The target is a PqqD family protein from Thermococcus: MEESLLFSPFYKPKIKPLHIISYSDYALCYDYSTGRIFTVNKMGELVLKYSNGSLTIKEIANYVKKDIDEEIDIEIITKDILEFIKHLSKLGLLQNDKEACE

The starting binder is a nanobody: QVQLQESGGGLVQAGGSLRLSCAASERISSFLMMGWFRQGPGKEREFAAAIIISDGFTYYADSVKGRFTISRDNDKNTVYLQMNSLKPDDTAVYYCAAVRPSGKPSVNTLEEAEYWGQGTQVTVSS

Both chains are numbered sequentially, without an antibody numbering scheme. At the starting site, the binder's CDR3 loop runs along the target's strand around T39 and the adjoining N41, and meets helical residues including M43, V47, F84 and L91. CDR2 lies against target D25, Y26, L28 and I37. Every structure and outcome here comes from computational prediction, and no binding was measured.

## Round 1: position 59

Q: Binder Y59, in CDR2, packs against target I37. What does the replacement Y59Q do?

A: Predicted binding is improved, and this design becomes the running best. Glutamine hydrogen-bonds to the backbone of target I37. Its flexible amide may suit an exposed strand edge, although contacts also shift elsewhere.

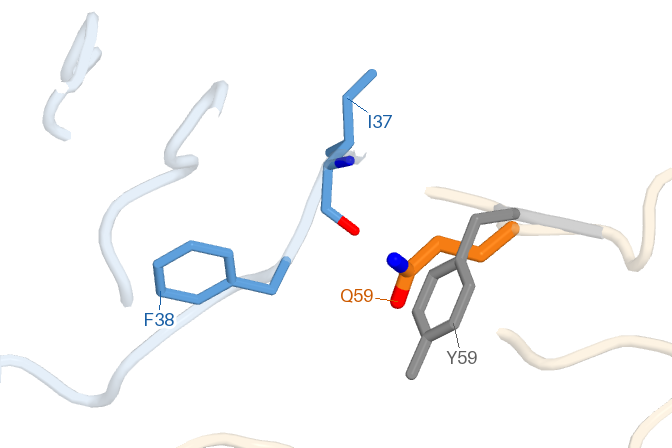
Y59Q near target I37 and F38, with the old binder laid onto the new pose, the old side chain gray, the new one orange and target residues blue. Each close-up shows one of several predicted models, with close polar atoms joined by dashes; the text follows the consensus of the predictions, so the two can differ.

## Round 2: position 105

Q: Binder P105, in CDR3, rests on target M43, V47, D80 and F84. How does P105F fare?

A: The predicted effect is positive, and F105 joins Q59 in the running best. Phenylalanine keeps those contacts and also reaches target V64 and I81. The ring probably fills a largely hydrophobic pocket between helices that proline only partly occupies.

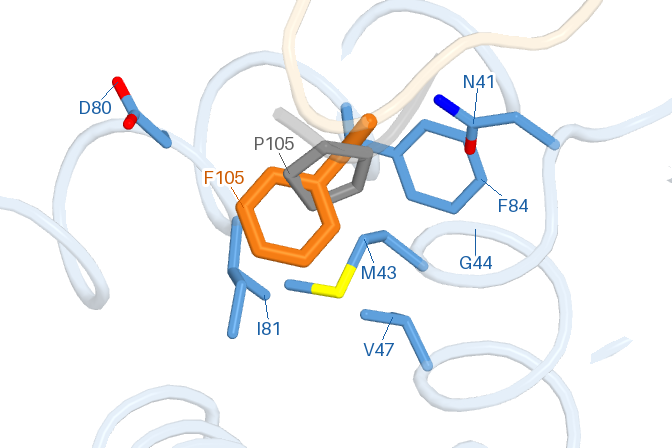
P105F among target M43, V47, D80, I81 and F84.

## Round 3: position 52

Q: Binder I52, in CDR2, lightly brushes target Y26, L28, I37 and T39. What follows from I52Q?

A: It is predicted to impair binding and is dropped. Glutamine packs on target Y26, but binder F57 loses target I37 and binder F47 loses target R36. A polar amide may sit poorly on this mostly nonpolar patch, unsettling its neighbors.

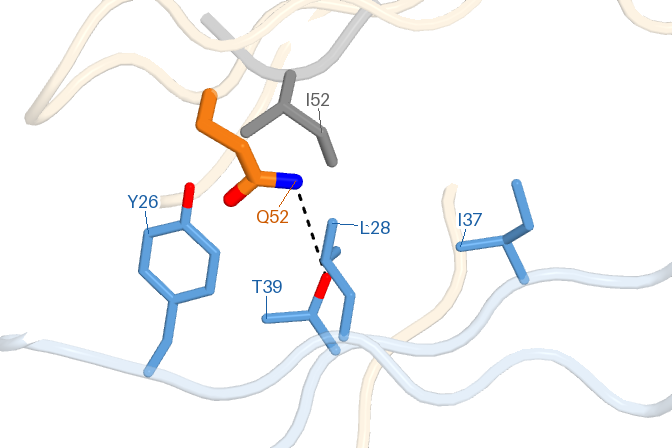
I52Q beside target Y26, L28, I37 and T39.

## Round 4: position 106

Q: Binder S106, in CDR3, hydrogen-bonds to target N41 through both backbone and side chain. What does S106T change?

A: Predicted binding is unchanged, so the running best keeps serine. Threonine preserves the hydrogen bonds and adds packing against target N41. Its extra methyl group apparently fits but contributes little.

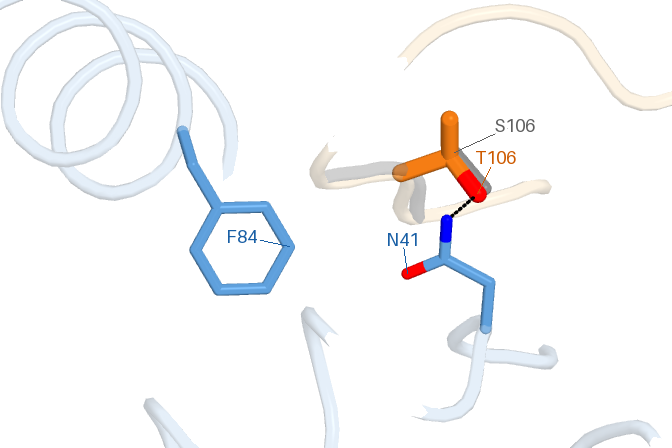
S106T with target N41 and F84.

## Round 5: position 108

Q: Binder N108, in CDR3, pairs backbone to backbone with target T39 and also hydrogen-bonds to it through its side chain. What happens with N108I?

A: The predicted effect is strongly negative, and N108 stays. The model cannot place the binder reliably, so there are no new contacts to interpret. Isoleucine lacks the hydrogen-bonding amide, which may help hold the loop against the strand.

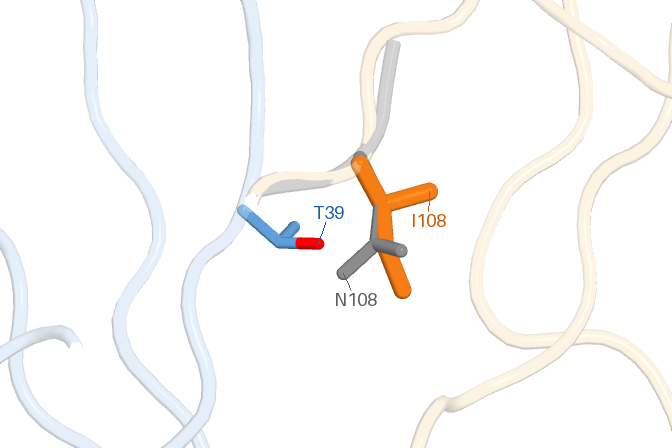
N108I next to target T39.

## Round 6: positions 54 and 57

Q: In CDR2, binder S54 grazes target Y26, while binder F57 packs on target L28 and I37. How do S54E and F57H fare together?

A: Predicted binding is reduced, and neither is kept. Glutamate lands near the like charge of target D25, and histidine retains target L28 but loses I37. Repulsion, poorer packing or both could be responsible.

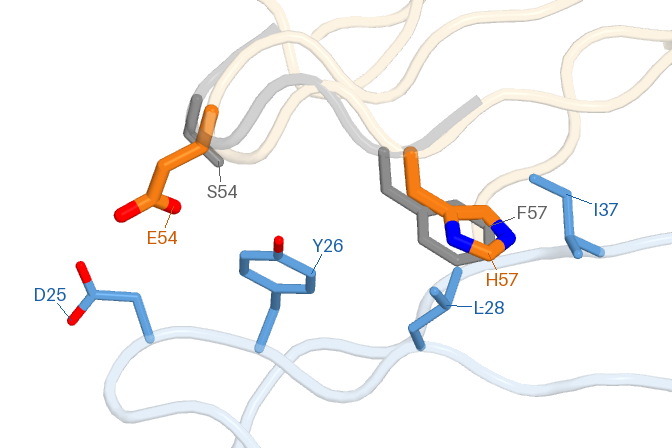
S54E and F57H near target D25, Y26, L28 and I37.

## Round 7: position 103

Q: Binder G103, in CDR3, makes a backbone hydrogen bond to target N41. What is the effect of G103P?

A: It is predicted to be highly deleterious and is discarded. The hydrogen bond survives, so local contacts do not explain the result. Proline may forbid a backbone shape that glycine allows, and farther away binder F47, F57 and Q59 each lose a contact.

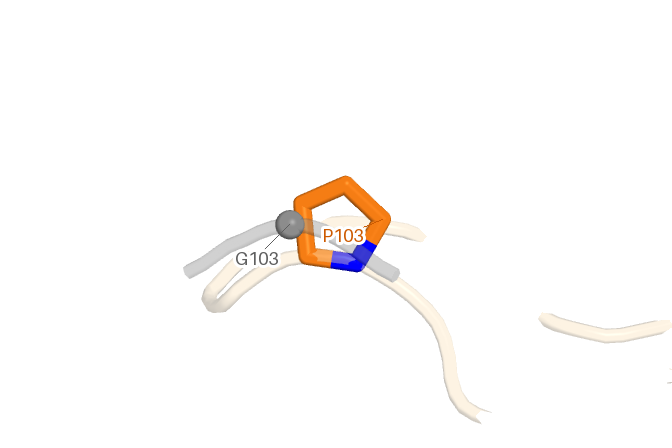
G103P, with no target residue close enough to be drawn.

## Round 8: position 59

Q: Binder Q59 now hydrogen-bonds to target R36 and the backbones of G35 and I37, and packs on R36 and I37. What does Q59Y do?

A: It is predicted to be neutral, and the running best retains Q59. Tyrosine keeps only the packing on target I37, while binder M33 and D55 gain contacts that may compensate. Glutamine's advantage in round 1 therefore seems to depend on the surrounding design, which now includes F105.

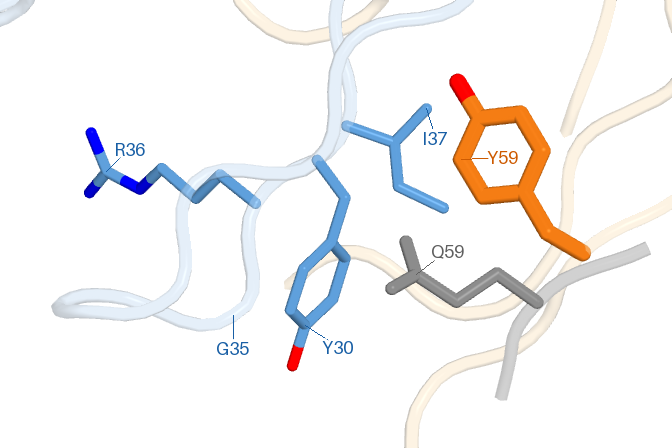
Q59Y beside target Y30, G35, R36 and I37.

## Round 9: positions 106 and 109

Q: Binder S106 hydrogen-bonds to target N41, and binder T109, also in CDR3, packs on target F38 and L91. What comes of S106F with T109A?

A: Predicted binding is sharply reduced, and both are set aside. Phenylalanine loses the hydrogen bonds to target N41, and alanine only skims target I37 and F38. The ring may be too bulky and the alanine too small, but their effects cannot be separated.

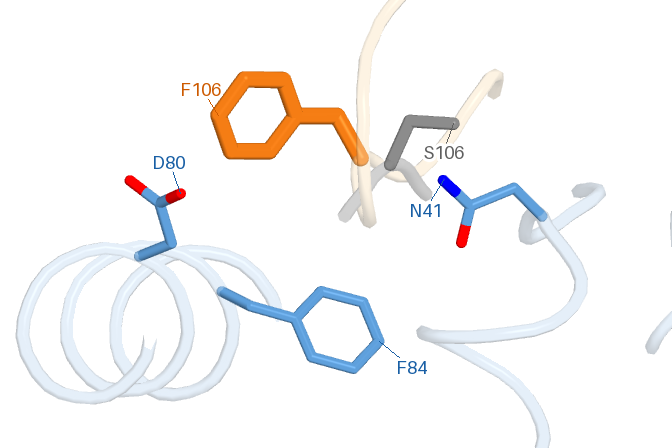
S106F near target N41, D80 and F84.

## Round 10: position 54

Q: Binder S54 makes only glancing contact with target Y26. How does S54K fare?

A: Predicted binding is essentially unchanged, so serine remains. Lysine forms a salt bridge with target D25. Such a pair at the interface's edge may gain little, since water already solvates both charges well.

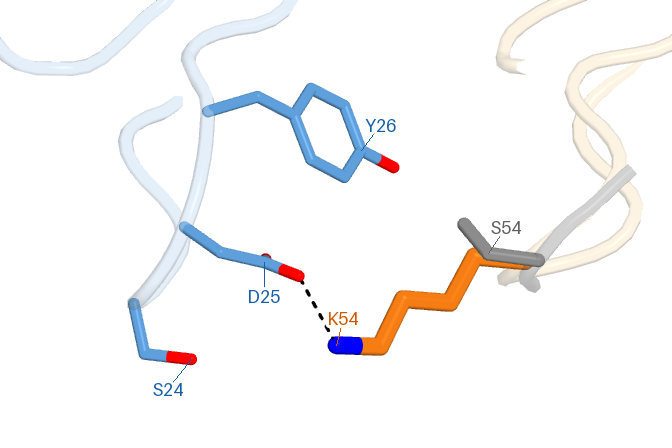
S54K with target S24, D25 and Y26.

## Round 11: positions 103 and 108

Q: Binder G103 hydrogen-bonds to target N41, and binder N108 to target T39. What happens with G103F and N108P?

A: The pair is predicted to impair binding severely and is not kept. No trustworthy pose emerges. Proline lacks both the backbone NH used in strand pairing and asparagine's amide, while phenylalanine may crowd or reshape the loop. Either could suffice.

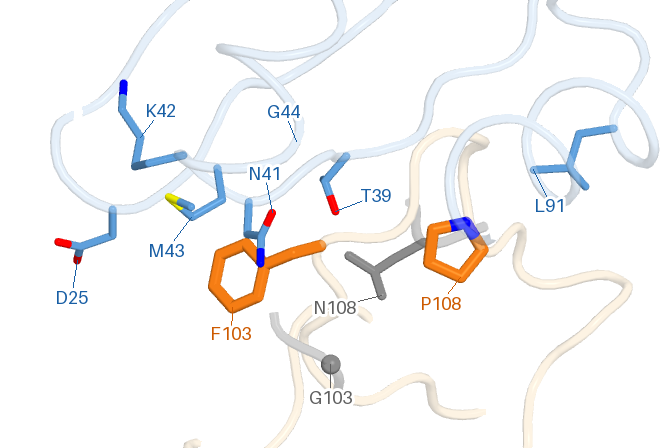
G103F and N108P, with the variant laid onto the earlier design's pose, near target T39, N41, K42 and M43.

## Round 12: positions 103 and 112

Q: Binder G103 bonds to target N41. Binder E112, in CDR3, hydrogen-bonds to target H87, packs on H87 and L91, and forms a salt bridge with K90. What do G103A and E112F do?

A: The predicted effect is strongly negative, with the binder's placement left uncertain, and both are dropped. Phenylalanine cannot reproduce glutamate's polar contacts, and even alanine restricts a glycine backbone. Neither replacement can be singled out.

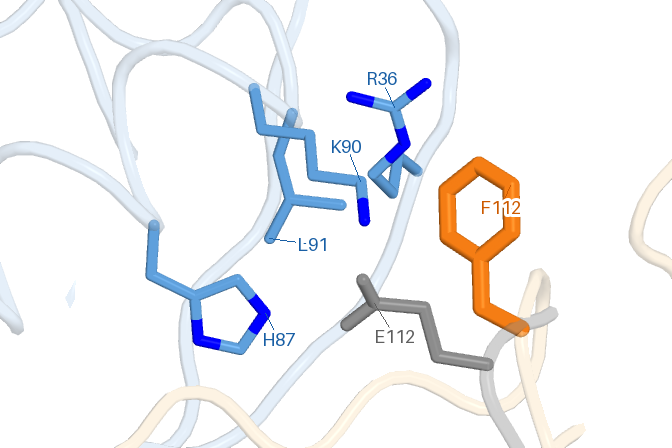
E112F near target R36, H87, K90 and L91.

## Round 13: position 109

Q: Binder T109 sits against target F38 and L91. What follows from T109E?

A: Predicted binding is greatly reduced, and threonine stays. Glutamate gains a salt bridge with target R36 and still touches F38, but loses L91. Binder F47 also loses target R36. Placing a charge against this hydrophobic surface probably costs more than the salt bridge returns.

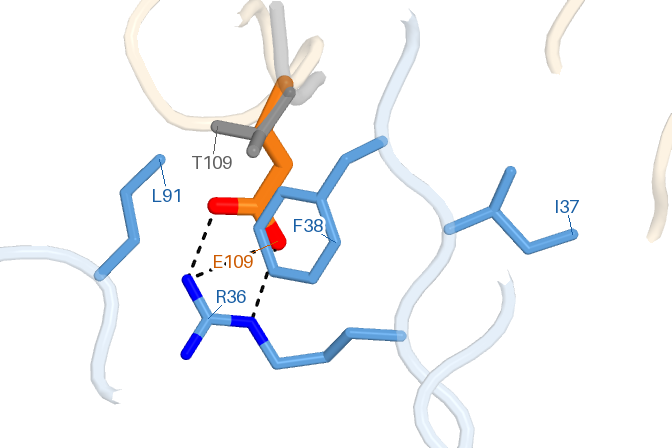
T109E among target R36, I37, F38 and L91.

## Round 14: positions 59 and 112

Q: Binder Q59 bonds to target G35, R36 and I37, while binder E112 engages target H87, K90 and L91. How do Q59Y and E112Q fare together?

A: They are predicted to be deleterious and are not carried forward. Tyrosine again packs only on target I37. Binder Q112 keeps the hydrogen bond to target H87 and the packing on L91, but loses the K90 salt bridge. Because Q59Y alone is predicted to be neutral, the missing charge is the likelier cause.

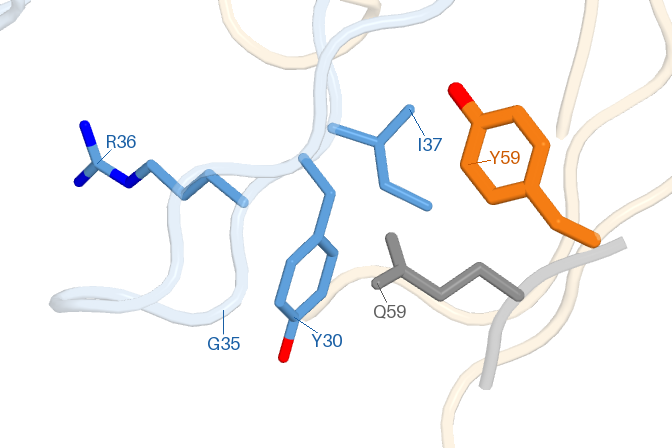
Q59Y with target Y30, G35, R36 and I37.

## Round 15: positions 55 and 106

Q: Binder D55, in CDR2, hydrogen-bonds to target Y26, and binder S106 to target N41. What comes of D55M with S106T?

A: The pair is predicted to improve binding, and both enter the running best. Methionine packs on target Y23, while binder S54 takes up hydrogen bonding to target Y26. Threonine keeps the backbone bonds to target N41 and packs against it, though its side-chain bond is gone. Since S106T alone is predicted to be neutral, D55M probably supplies the gain, perhaps by adding nonpolar contact and removing a negative charge near target D25.

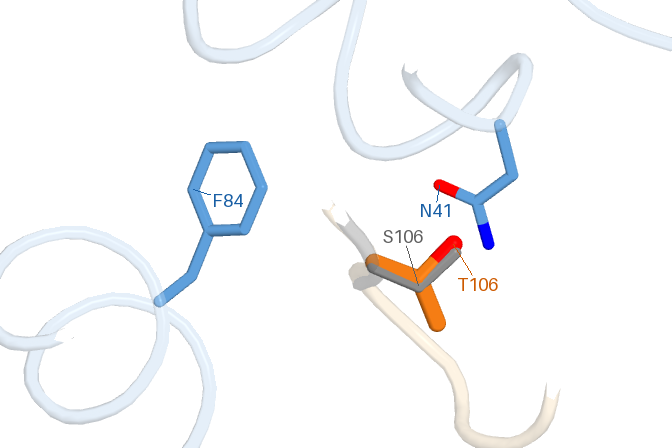
S106T beside target N41 and F84.

## Round 16: positions 105 and 108

Q: Binder F105 occupies the pocket lined by target M43, V47, V64, D80, I81 and F84, and binder N108 bonds to target T39. What do F105P and N108I do?

A: Predicted binding is sharply reduced, and the running best stands. Proline falls short of target V64. Isoleucine keeps the backbone pairing with target T39 and packs on T39, V40 and N41, but has no side-chain hydrogen bond. Rounds 2 and 5 suggest that both replacements contribute.

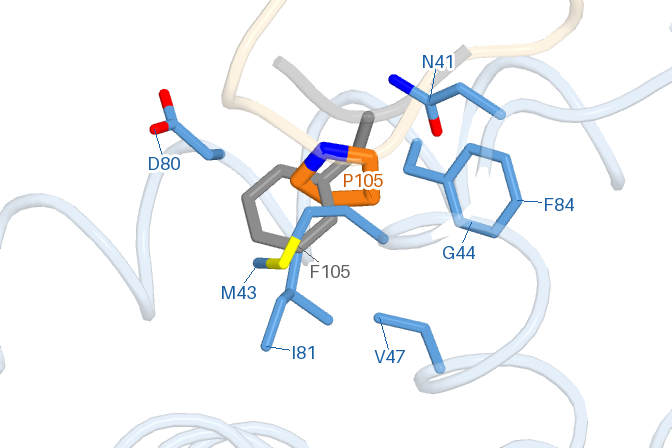
F105P among target M43, V47, D80, I81 and F84.

## Round 17: position 105

Q: Binder F105 reaches into the same pocket as far as target V64. What is the effect of F105Y?

A: It is predicted to be highly deleterious, so phenylalanine stays. Tyrosine loses target V64 but keeps the other pocket contacts, and binder Q59 loses target G35 and R36. The added hydroxyl probably cannot be buried comfortably, shifting the ring and the binder with it.

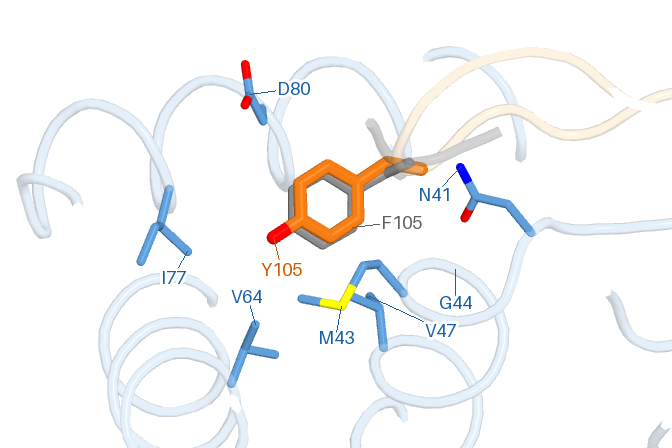
F105Y near target M43, V47, V64, I77 and D80.

## What the target wants

The best design overall comes from round 15 and carries D55M, Y59Q, P105F and S106T. Its modelled interface is confident, and its predicted binding is much improved over the start.

Its sequence is: QVQLQESGGGLVQAGGSLRLSCAASERISSFLMMGWFRQGPGKEREFAAAIIISMGFTQYADSVKGRFTISRDNDKNTVYLQMNSLKPDDTAVYYCAAVRPSGKFTVNTLEEAEYWGQGTQVTVSS

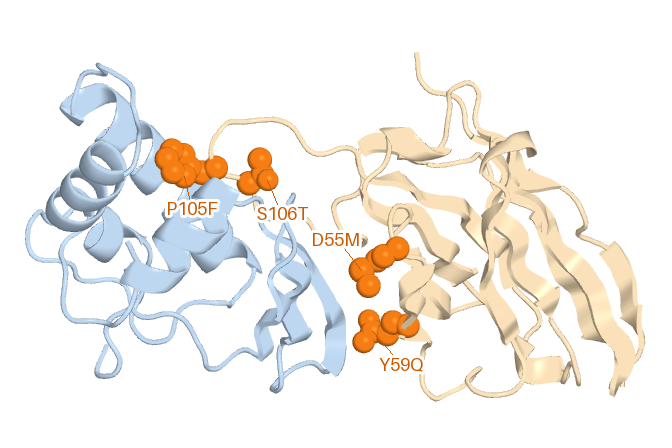
The whole final complex, with the target pale blue, the binder pale orange and side chains that differ from the start as orange spheres.

The predictions favor an interface anchored by CDR3. Phenylalanine at binder 105 suits the pocket around target M43, V47, V64, I81 and F84, where proline reaches less far and tyrosine is strongly disfavored. Binder V107, never varied, covers the neighboring hydrophobic surface. Along target T39 and N41, the predictions favor backbone pairing, with serine or threonine at binder 106 and asparagine at 108. They also favor glycine at 103, compact, uncharged threonine at 109 against target L91, and glutamate at 112 beside target H87 and K90.

In CDR2, they favor nonpolar side chains at binder 52, 55 and probably 57, facing target Y23, Y26, L28 and I37. Binder 59 accepts glutamine or tyrosine once F105 is present, and 54 accepts serine or lysine.

The predictions argue against polar groups on the hydrophobic patches, losing the amide at binder 108 or the charge at 112, and proline at 103. Evidence against bulk at binder 106 or an acid at 54 comes only from paired replacements. A new salt bridge is not enough by itself, as neither S54K nor T109E improves predicted binding.